# Fitting a minibinder to a bacterial sugar epimerase

A tryptophan set in a β-strand is the most distinctive residue of this site on dTDP-4-dehydrorhamnose 3,5-epimerase from Gammaproteobacteria. Loops and a short helical turn complete the surface. Every structure here is computed, and so is every gain, loss or neutral result; none is measured.

The target sequence: MDYEKLAIPEVVLMTPKVFGDERGFFMESFRQSDFEKYCGNYQFVQDNHSKSKQGILRGLHYQLQKPQGKLVRVTRGEVFDVAVDLRQSSATFGQWVGATLSAENKQMLWVPPGFAHAFYVTSDEAEFQYKCTDYYNPGDEYCIRWDDPTLAIHWPLMSGRPPRVSDKDAQGESFMNAPMFD

The starting binder, 71 residues long: QRASAASRRYFNRLLRGFLEYFRENGEKEDLDALENAPPGQKFRVMKRLYKNHPKGFKEIIERVAAEAARR

Computed backbone of the complex, before any changes:
């Protein structure tokens, strides 16, 4: 497993070693001791799995009182995955990083607590799986607009068409008004 | 990494726009606060000043966003 710190170094791109032939492949997809060494001392308490069609965008999501770290991957298809730094004392506050995650590249992204998270489906469909460091709490969930002009995230929009978002995500807060981490 | 570089360039355009705005329309205290803030604190200061200048900030954000979209 290779660990690469992105330009916001708390966000870590993980690339597994894949062993395979004509029959299929094998990979070690998670090792707690290595994860703790490179990403931090966290425990995962909930795993989630979703399937989304092409052009679906989910996010930018975070929990404020019970922040979630997320280790995300794609087991079918491809997404553009984004983390936004919401830690007000961070040197990279208000900046974002993105990575293409796919079943083909098998890469995973560590999105620490203190970040907002979103993904955009670029394949026909995608199956998205992630491990969380704290439980989903709908009363503590917040959303920042995917198209916020202060963040100016460069989404790889299919055919220049707008993404399909839920009504809740379409009504996300502006970055300038959203609550932040200290 | 390329996405991170684009974010940093866009942030610098916003910061320049707000500095110009405060030089022309703002109070010296607000300009000094933004100019003297450490690089990692600039967005925190801008978010704080937004409360006092929401119309001006919105105009600058929209202008910079529109310029970026034309490219």
């Amino acid at each position: 497993m290779d660990y690469e710190k992105l330009a916001i170094p708390e966000v870590v791109l993980m690339t597994p070693k894949v062993f395979g032939d004509e029959r299929g492949f094998f990979m070690e997809s998670f090792r707690q001791s290595d994860f703790e060494k490179y990403c931090g001392n966290y425990q995962f308490v909930q795993d989630n799995h979703s399937k989304s069609k092409q052009g679906i965008l989910r996010g930018l999501h975070y929990q404020l009182q019970k922040p979630q770290g997320k280790l995300v991957r794609v087991t079918r298809g491809e997404v553009f995955d984004v983390a936004v730094d919401l830690r007000q004392s961070s040197a990279t506050f208000g900046q974002w990083v993105g990575a293409t995650l796919s079943a083909e590249n098998k890469q995973m992204l560590w999105v620490p607590p203190g970040f907002a998270h979103a993904f955009y489906v670029t394949s026909d469909e995608a199956e998205f799986q992630y491990k969380c460091t704290d439980y989903y709490n709908p009363g503590d969930e917040y959303c920042i607009r995917w198209d916020d002009p202060t963040l100016a995230i460069h989404w790889p929009l299919m055919s220049g068409r707008p993404p399909r978002v839920s009504d809740k995500d379409a009504q996300g807060e502006s970055f300038m008004n959203a609550p932040m981490f200290d | 990494q390329r996405a991170s570089a684009a974010s940093r360039r866009y942030f610098n355009r916003l910061l320049r726009g707000f500095l110009e705005y405060f030089r022309e329309n703002g109070e010296k205290e607000d300009l000094d606060a933004l100019e003297n803030a450490p690089p990692g604190q600039k967005f925190r200061v801008m978010k704080r000043l937004y409360k006092n200048h929401p119309k001006g900030f919105k105009e600058i954000i929209e202008r910079v966003a529109a310029e970026a979209a034309r490219r």

The starting design has no reliable predicted position on the target. All changes are to the binder, and each variant is made from, and compared with, the best design so far.

## Variant 1: Q1->M, S4->P, Y10->H

These changes, at the N-terminus and in helix 1, leave predicted binding about the same. Neither design docks convincingly, so there are no contacts to compare, and we keep the starting sequence.

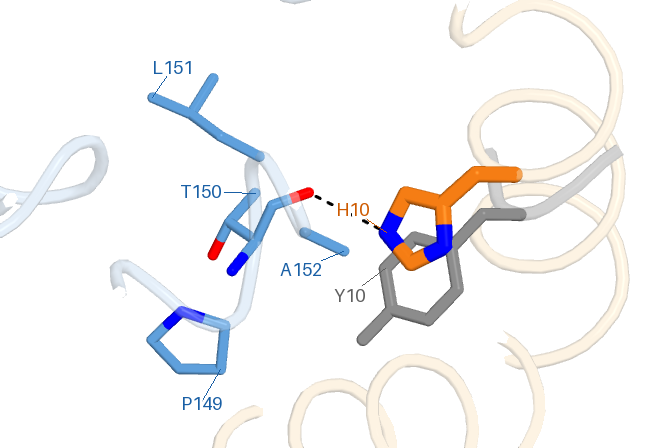
Y10->H with target P149, T150, L151 and A152, showing the old side chain in gray, the new one in orange and target residues in blue. Here and below, any dashes link polar atoms that lie close in one sampled model; the text counts only contacts that most of the models share.

## Variant 2: Q41->R, K47->R, P54->E

This trio in helix 3 brings a predicted gain and is carried forward. The binder now has a defined pose, with R47 lying against target F93, F175, M176 and M180 and hydrogen-bonding to the backbone of F175, M176 and A178. Arginine suits such a spot: its flat guanidinium can rest on nonpolar side chains while donating to several carbonyls.

R41 makes no consistent contact and E54 only grazes target N177. R47 therefore looks the likeliest contributor, although removing a proline may also steady the helix.

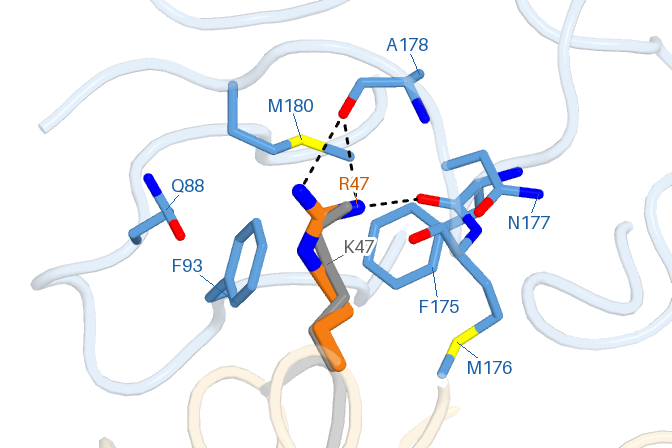
K47->R with target F93, F175, M176, A178 and M180 among the residues drawn.

## Variant 3: R2->Q, Y10->F, I61->R

The variant is predicted to bind worse, and its placement becomes uncertain. In helix 1, R2 had a salt bridge to target E4, while Y10 hydrogen-bonded to the backbone of target P149 and packed against P149, T150 and A152. Glutamine lacks the charge and phenylalanine the hydroxyl. In helix 3, arginine puts a charge where I61 rested on P149. Any of these could be responsible.

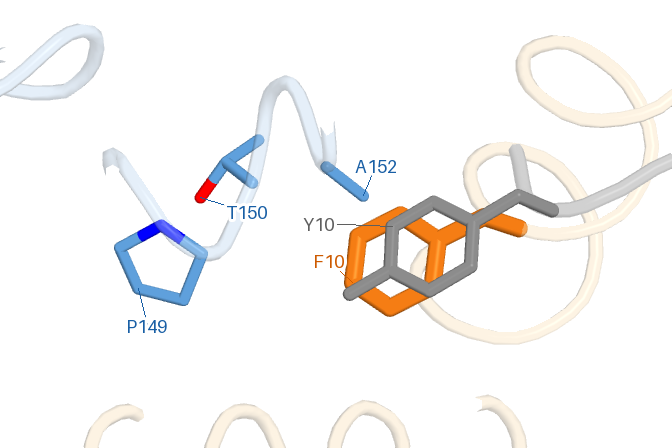
Y10->F beside target P149, T150 and A152.

## Variant 4: Y50->A

On its own, this change in helix 3 causes a large predicted loss. Y50 lay against target M176, and with alanine the binder no longer finds a dependable pose. Aromatic rings pair well with methionine, and I read this contact as an important support for the interface.

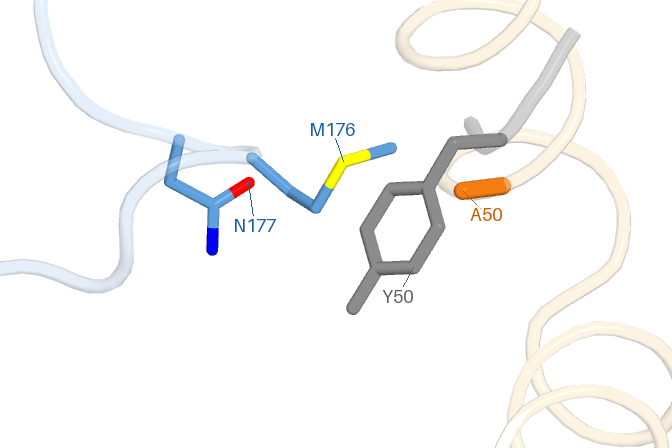
Y50->A next to target M176 and N177.

## Variant 5: R47->N, Y50->H, E54->D

Predicted binding falls sharply, and no clear pose survives. Asparagine is probably too short to reproduce R47's backbone hydrogen bonds, and histidine offers target M176 a smaller, more polar ring. E54 hardly reached target N177, making it the weakest suspect.

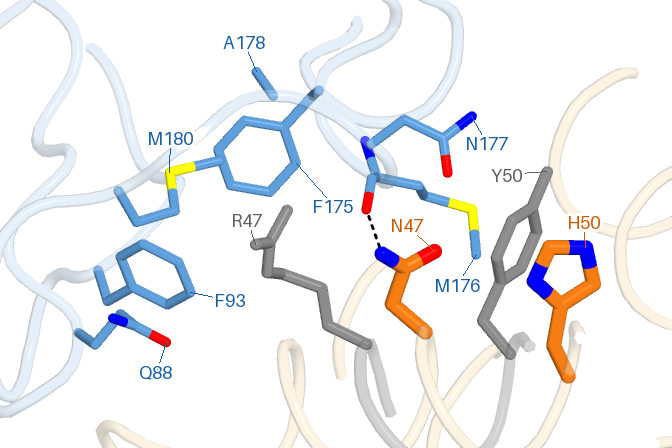
R47->N and Y50->H with target residues including F93, F175, M176 and M180.

## Variant 6: A5->K, L14->K, R47->S

These changes are expected to hurt badly. The docking becomes unreliable, plausibly because serine cannot fill R47's place between target F93 and M180. But lysine also replaces L14, which packed on target T150 from helix 1, so the blame may be shared. A5 had no lasting contact.

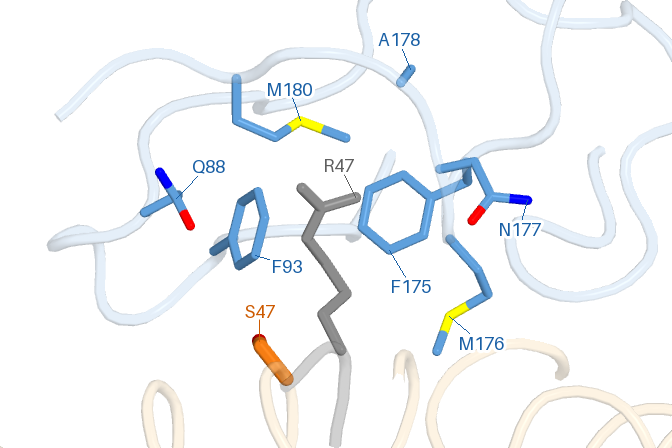
R47->S, with the variant laid onto the earlier pose, near target F93, F175, M176 and M180.

## Variant 7: R2->H, L14->P, R44->E, R47->L

The result is a large predicted loss, with no settled pose. Leucine at 47 is nonpolar enough for the surroundings, but its side chain cannot hydrogen-bond to the target backbone. Meanwhile, proline at 14 likely disrupts helix 1, histidine weakens the prospect of a salt bridge to target E4, and the charge reverses at 44, which brushed target Q88, S89 and F93. These effects cannot be separated.

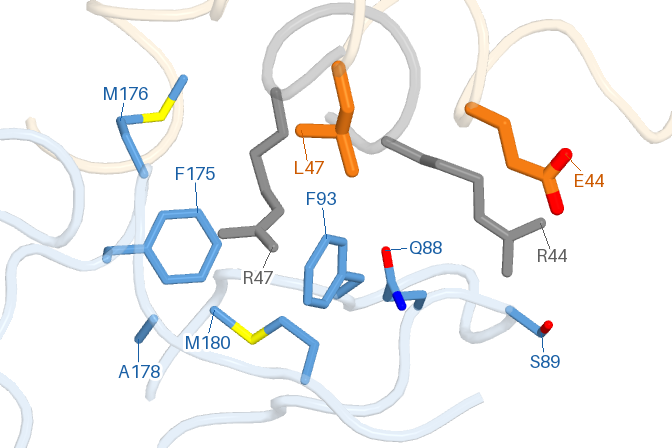
R47->L and R44->E, with the variant laid onto the earlier pose, near target Q88, S89, F93, F175 and M176.

## Variant 8: S4->P

Predicted binding is essentially unchanged, so serine stays. S4 only skimmed target W96, whereas proline packs against target A7. Proline is often tolerated in a helix's first turn, but its new contact brings no evident benefit.

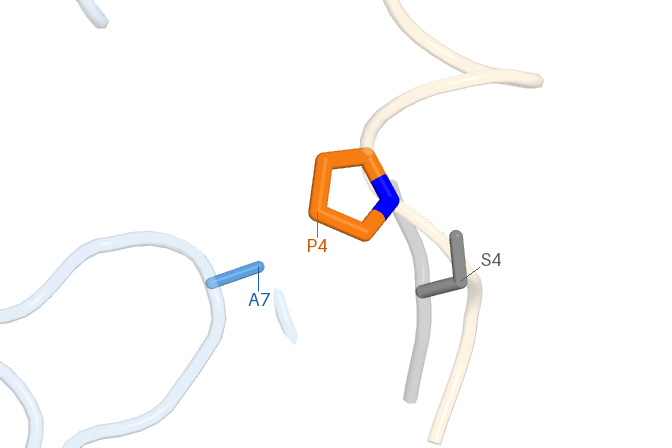
S4->P beside target A7, with the old binder laid onto the new pose.

## Variant 9: A3->T, Y50->D, E54->T

This combination is expected to hurt, and it leaves the pose in doubt. A3 had only glancing contact with target W96, V97 and G98, as did E54 with N177. The likelier cause is aspartate at 50, a small charged group in place of the ring on target M176.

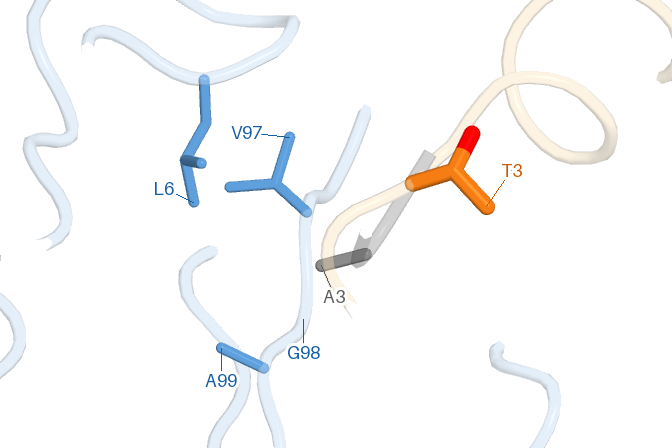
A3->T with target L6, V97, G98 and A99.

## Variant 10: F43->L

This single change in helix 3 gives a large predicted gain and becomes the best design so far. F43 packed on target F93, G94, T150 and F175; leucine keeps all but T150. Binder Y10 also loses touch with T150.

Near the start of helix 1, binder R2 and S4 gain backbone-to-backbone hydrogen bonds with target T100 and G98 respectively, and S4 packs on W96. My inference is that leucine fills the hydrophobic patch with less bulk, letting the whole binder sit better.

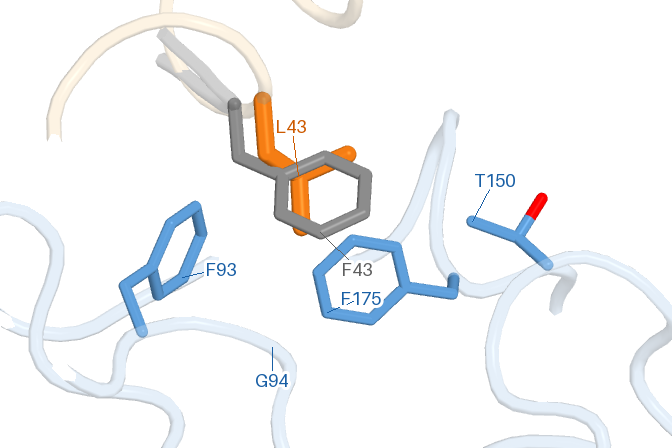
F43->L among target F93, G94, T150 and F175.

## Variant 11: Y10->H, F11->H, G40->D, R44->Y

The variant is predicted to bind better, and all four changes are kept. H10 preserves the tyrosine's hydrogen bond to the target P149 backbone and its packing on A152. F11 had no steady partner, but H11 packs on target G94 and Q95 and hydrogen-bonds to the G94 backbone, which phenylalanine's ring cannot do. In helix 3, D40 rests on target A91 where glycine barely reached S90, and Y44 takes over the arginine's packing on Q88 and F93.

The pose also shifts. The contacts that R2 and S4 just gained disappear, while binder S7 packs on target Q95 and hydrogen-bonds to W96, including its backbone. H11 is an appealing explanation for the gain, but it is never tested alone.

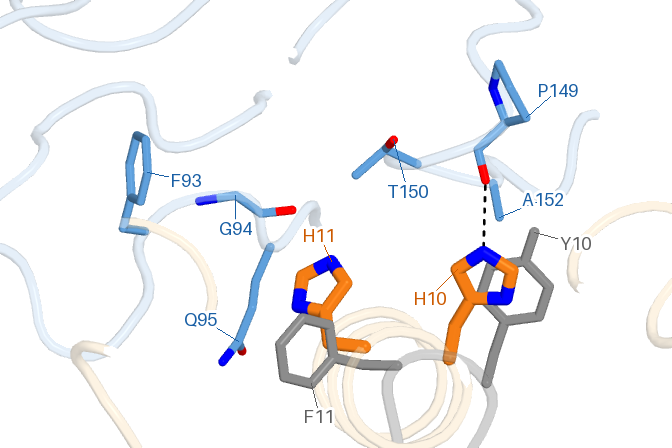
Y10->H and F11->H with target F93, G94, Q95, P149, T150 and A152.

## Variant 12: A3->G, L43->A, R47->Q, Y50->R

Here the predicted loss is large, and the pose is no longer trustworthy. Glycine removes the methyl that touched target W96 and V97, and alanine probably underfills L43's space at G94 and F175. Glutamine gives up R47's reach and charge, while arginine displaces the ring on target M176. With so much disturbed, no single cause can be assigned.

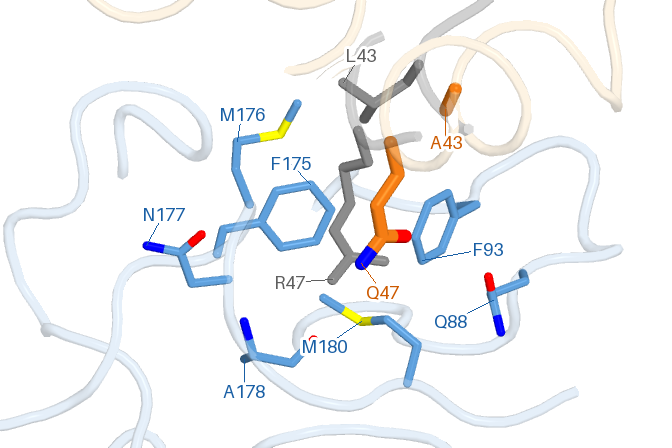
R47->Q and L43->A with target residues including F93, F175, M176 and M180.

## Variant 13: L14->Y, D40->Q, R47->K, E54->M

This set is predicted to bind much worse and yields no convincing pose. Lysine keeps the charge at 47 but lacks arginine's planar array of donors. The starting design also had lysine here and no clear pose, which suggests that charge alone is insufficient. Still, tyrosine could crowd L14's place on target T150, and the contacts of D40 with target A91 and, faintly, E54 with N177 are altered too.

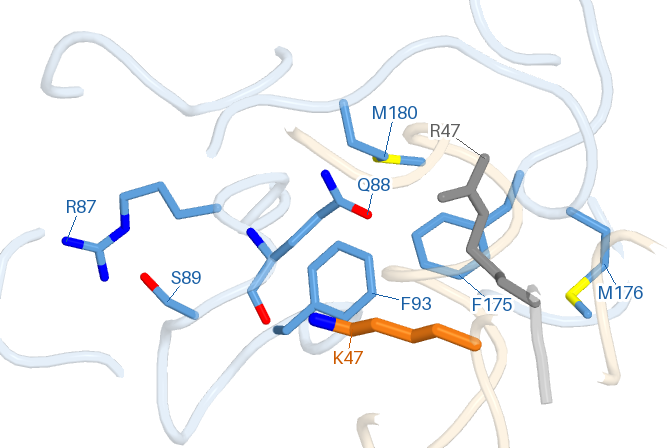
R47->K, with the variant laid onto the earlier pose, near target F93, F175, M176 and M180.

## Variant 14: S4->P, E27->H, E59->A

Little changes in predicted binding, and these changes are not kept. In the shifted pose, S4 packs on target A7 and hydrogen-bonds to Q95. Proline keeps A7 and trades the bond for packing on V97, apparently an even exchange. Positions 27, in a loop, and 59, in helix 3, make no stable target contact before or after.

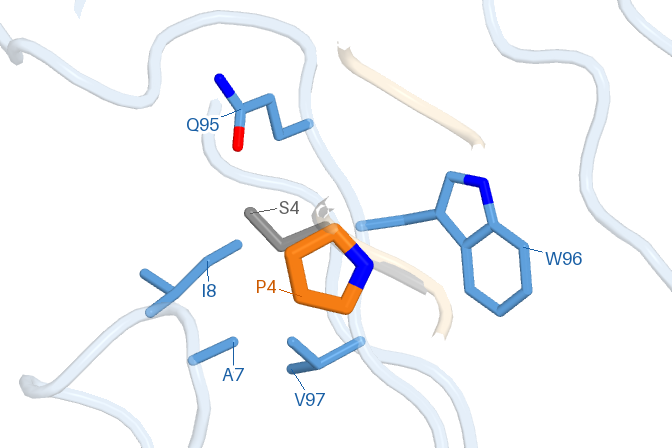
S4->P with target A7, I8, Q95, W96 and V97.

## Variant 15: F18->Y

The predicted effect is neutral, so phenylalanine stays. Either ring barely reaches target M176 from helix 1, and the added hydroxyl finds no target partner.

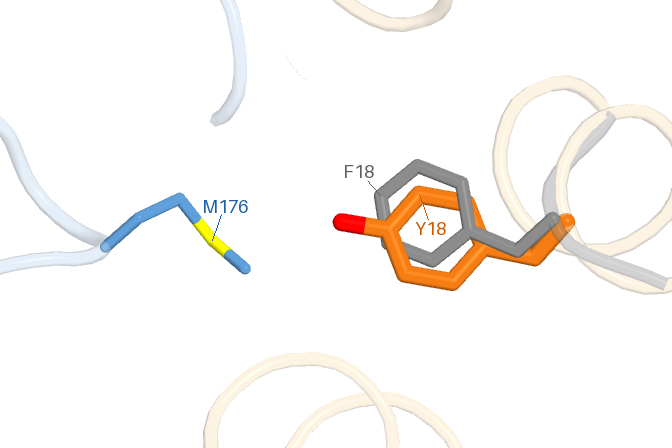
F18->Y near target M176.

## What this target wants

The best design overall is variant 11, predicted to bind far better than the start, with a confidently modelled interface. It carries Y10->H, F11->H, G40->D, Q41->R, F43->L, R44->Y, K47->R and P54->E.

Its sequence: QRASAASRRHHNRLLRGFLEYFRENGEKEDLDALENAPPDRKLYVMRRLYKNHEKGFKEIIERVAAEAARR

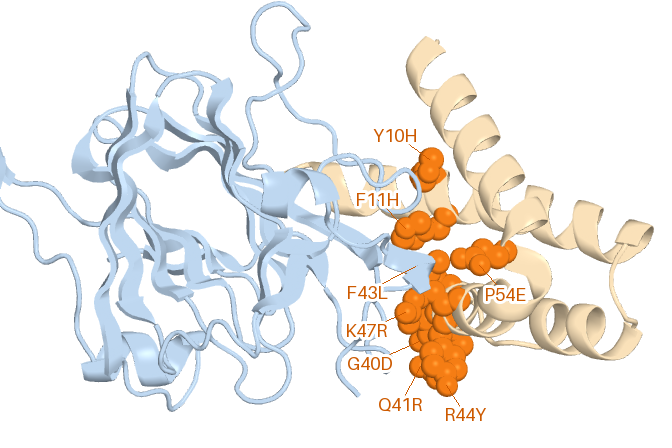
The final complex, with the target pale blue, the binder pale orange and side chains that differ from the start as orange spheres.

The predictions favor a helix 3 that covers the target's hydrophobic patch at F93, F175, M176 and M180. Position 43 prefers leucine to phenylalanine, and position 50 favors tyrosine against M176; these preferences have support from single changes. Position 47 appears to need arginine, combining packing with backbone hydrogen bonds, although every replacement came with other changes. Around this core, Y44 covers target Q88 and F93, R41 hydrogen-bonds to the Q88 backbone, and I61 and A65 provide nonpolar contact with P149.

Along helix 1, the predictions favor side chains that can hydrogen-bond to exposed target backbone: H10 to P149, H11 to G94 and S7 to W96. A3 packs on target W96 and V97, and L14 on T150. Positions 4, 18, 27 and 59 tolerate the changes tried.

The models argue against replacing R47, even with lysine, against small or charged residues at 50, and against restoring phenylalanine at 43. More tentatively, they discourage trimming 43 to alanine or giving up the aliphatic side chains at 14 and 61.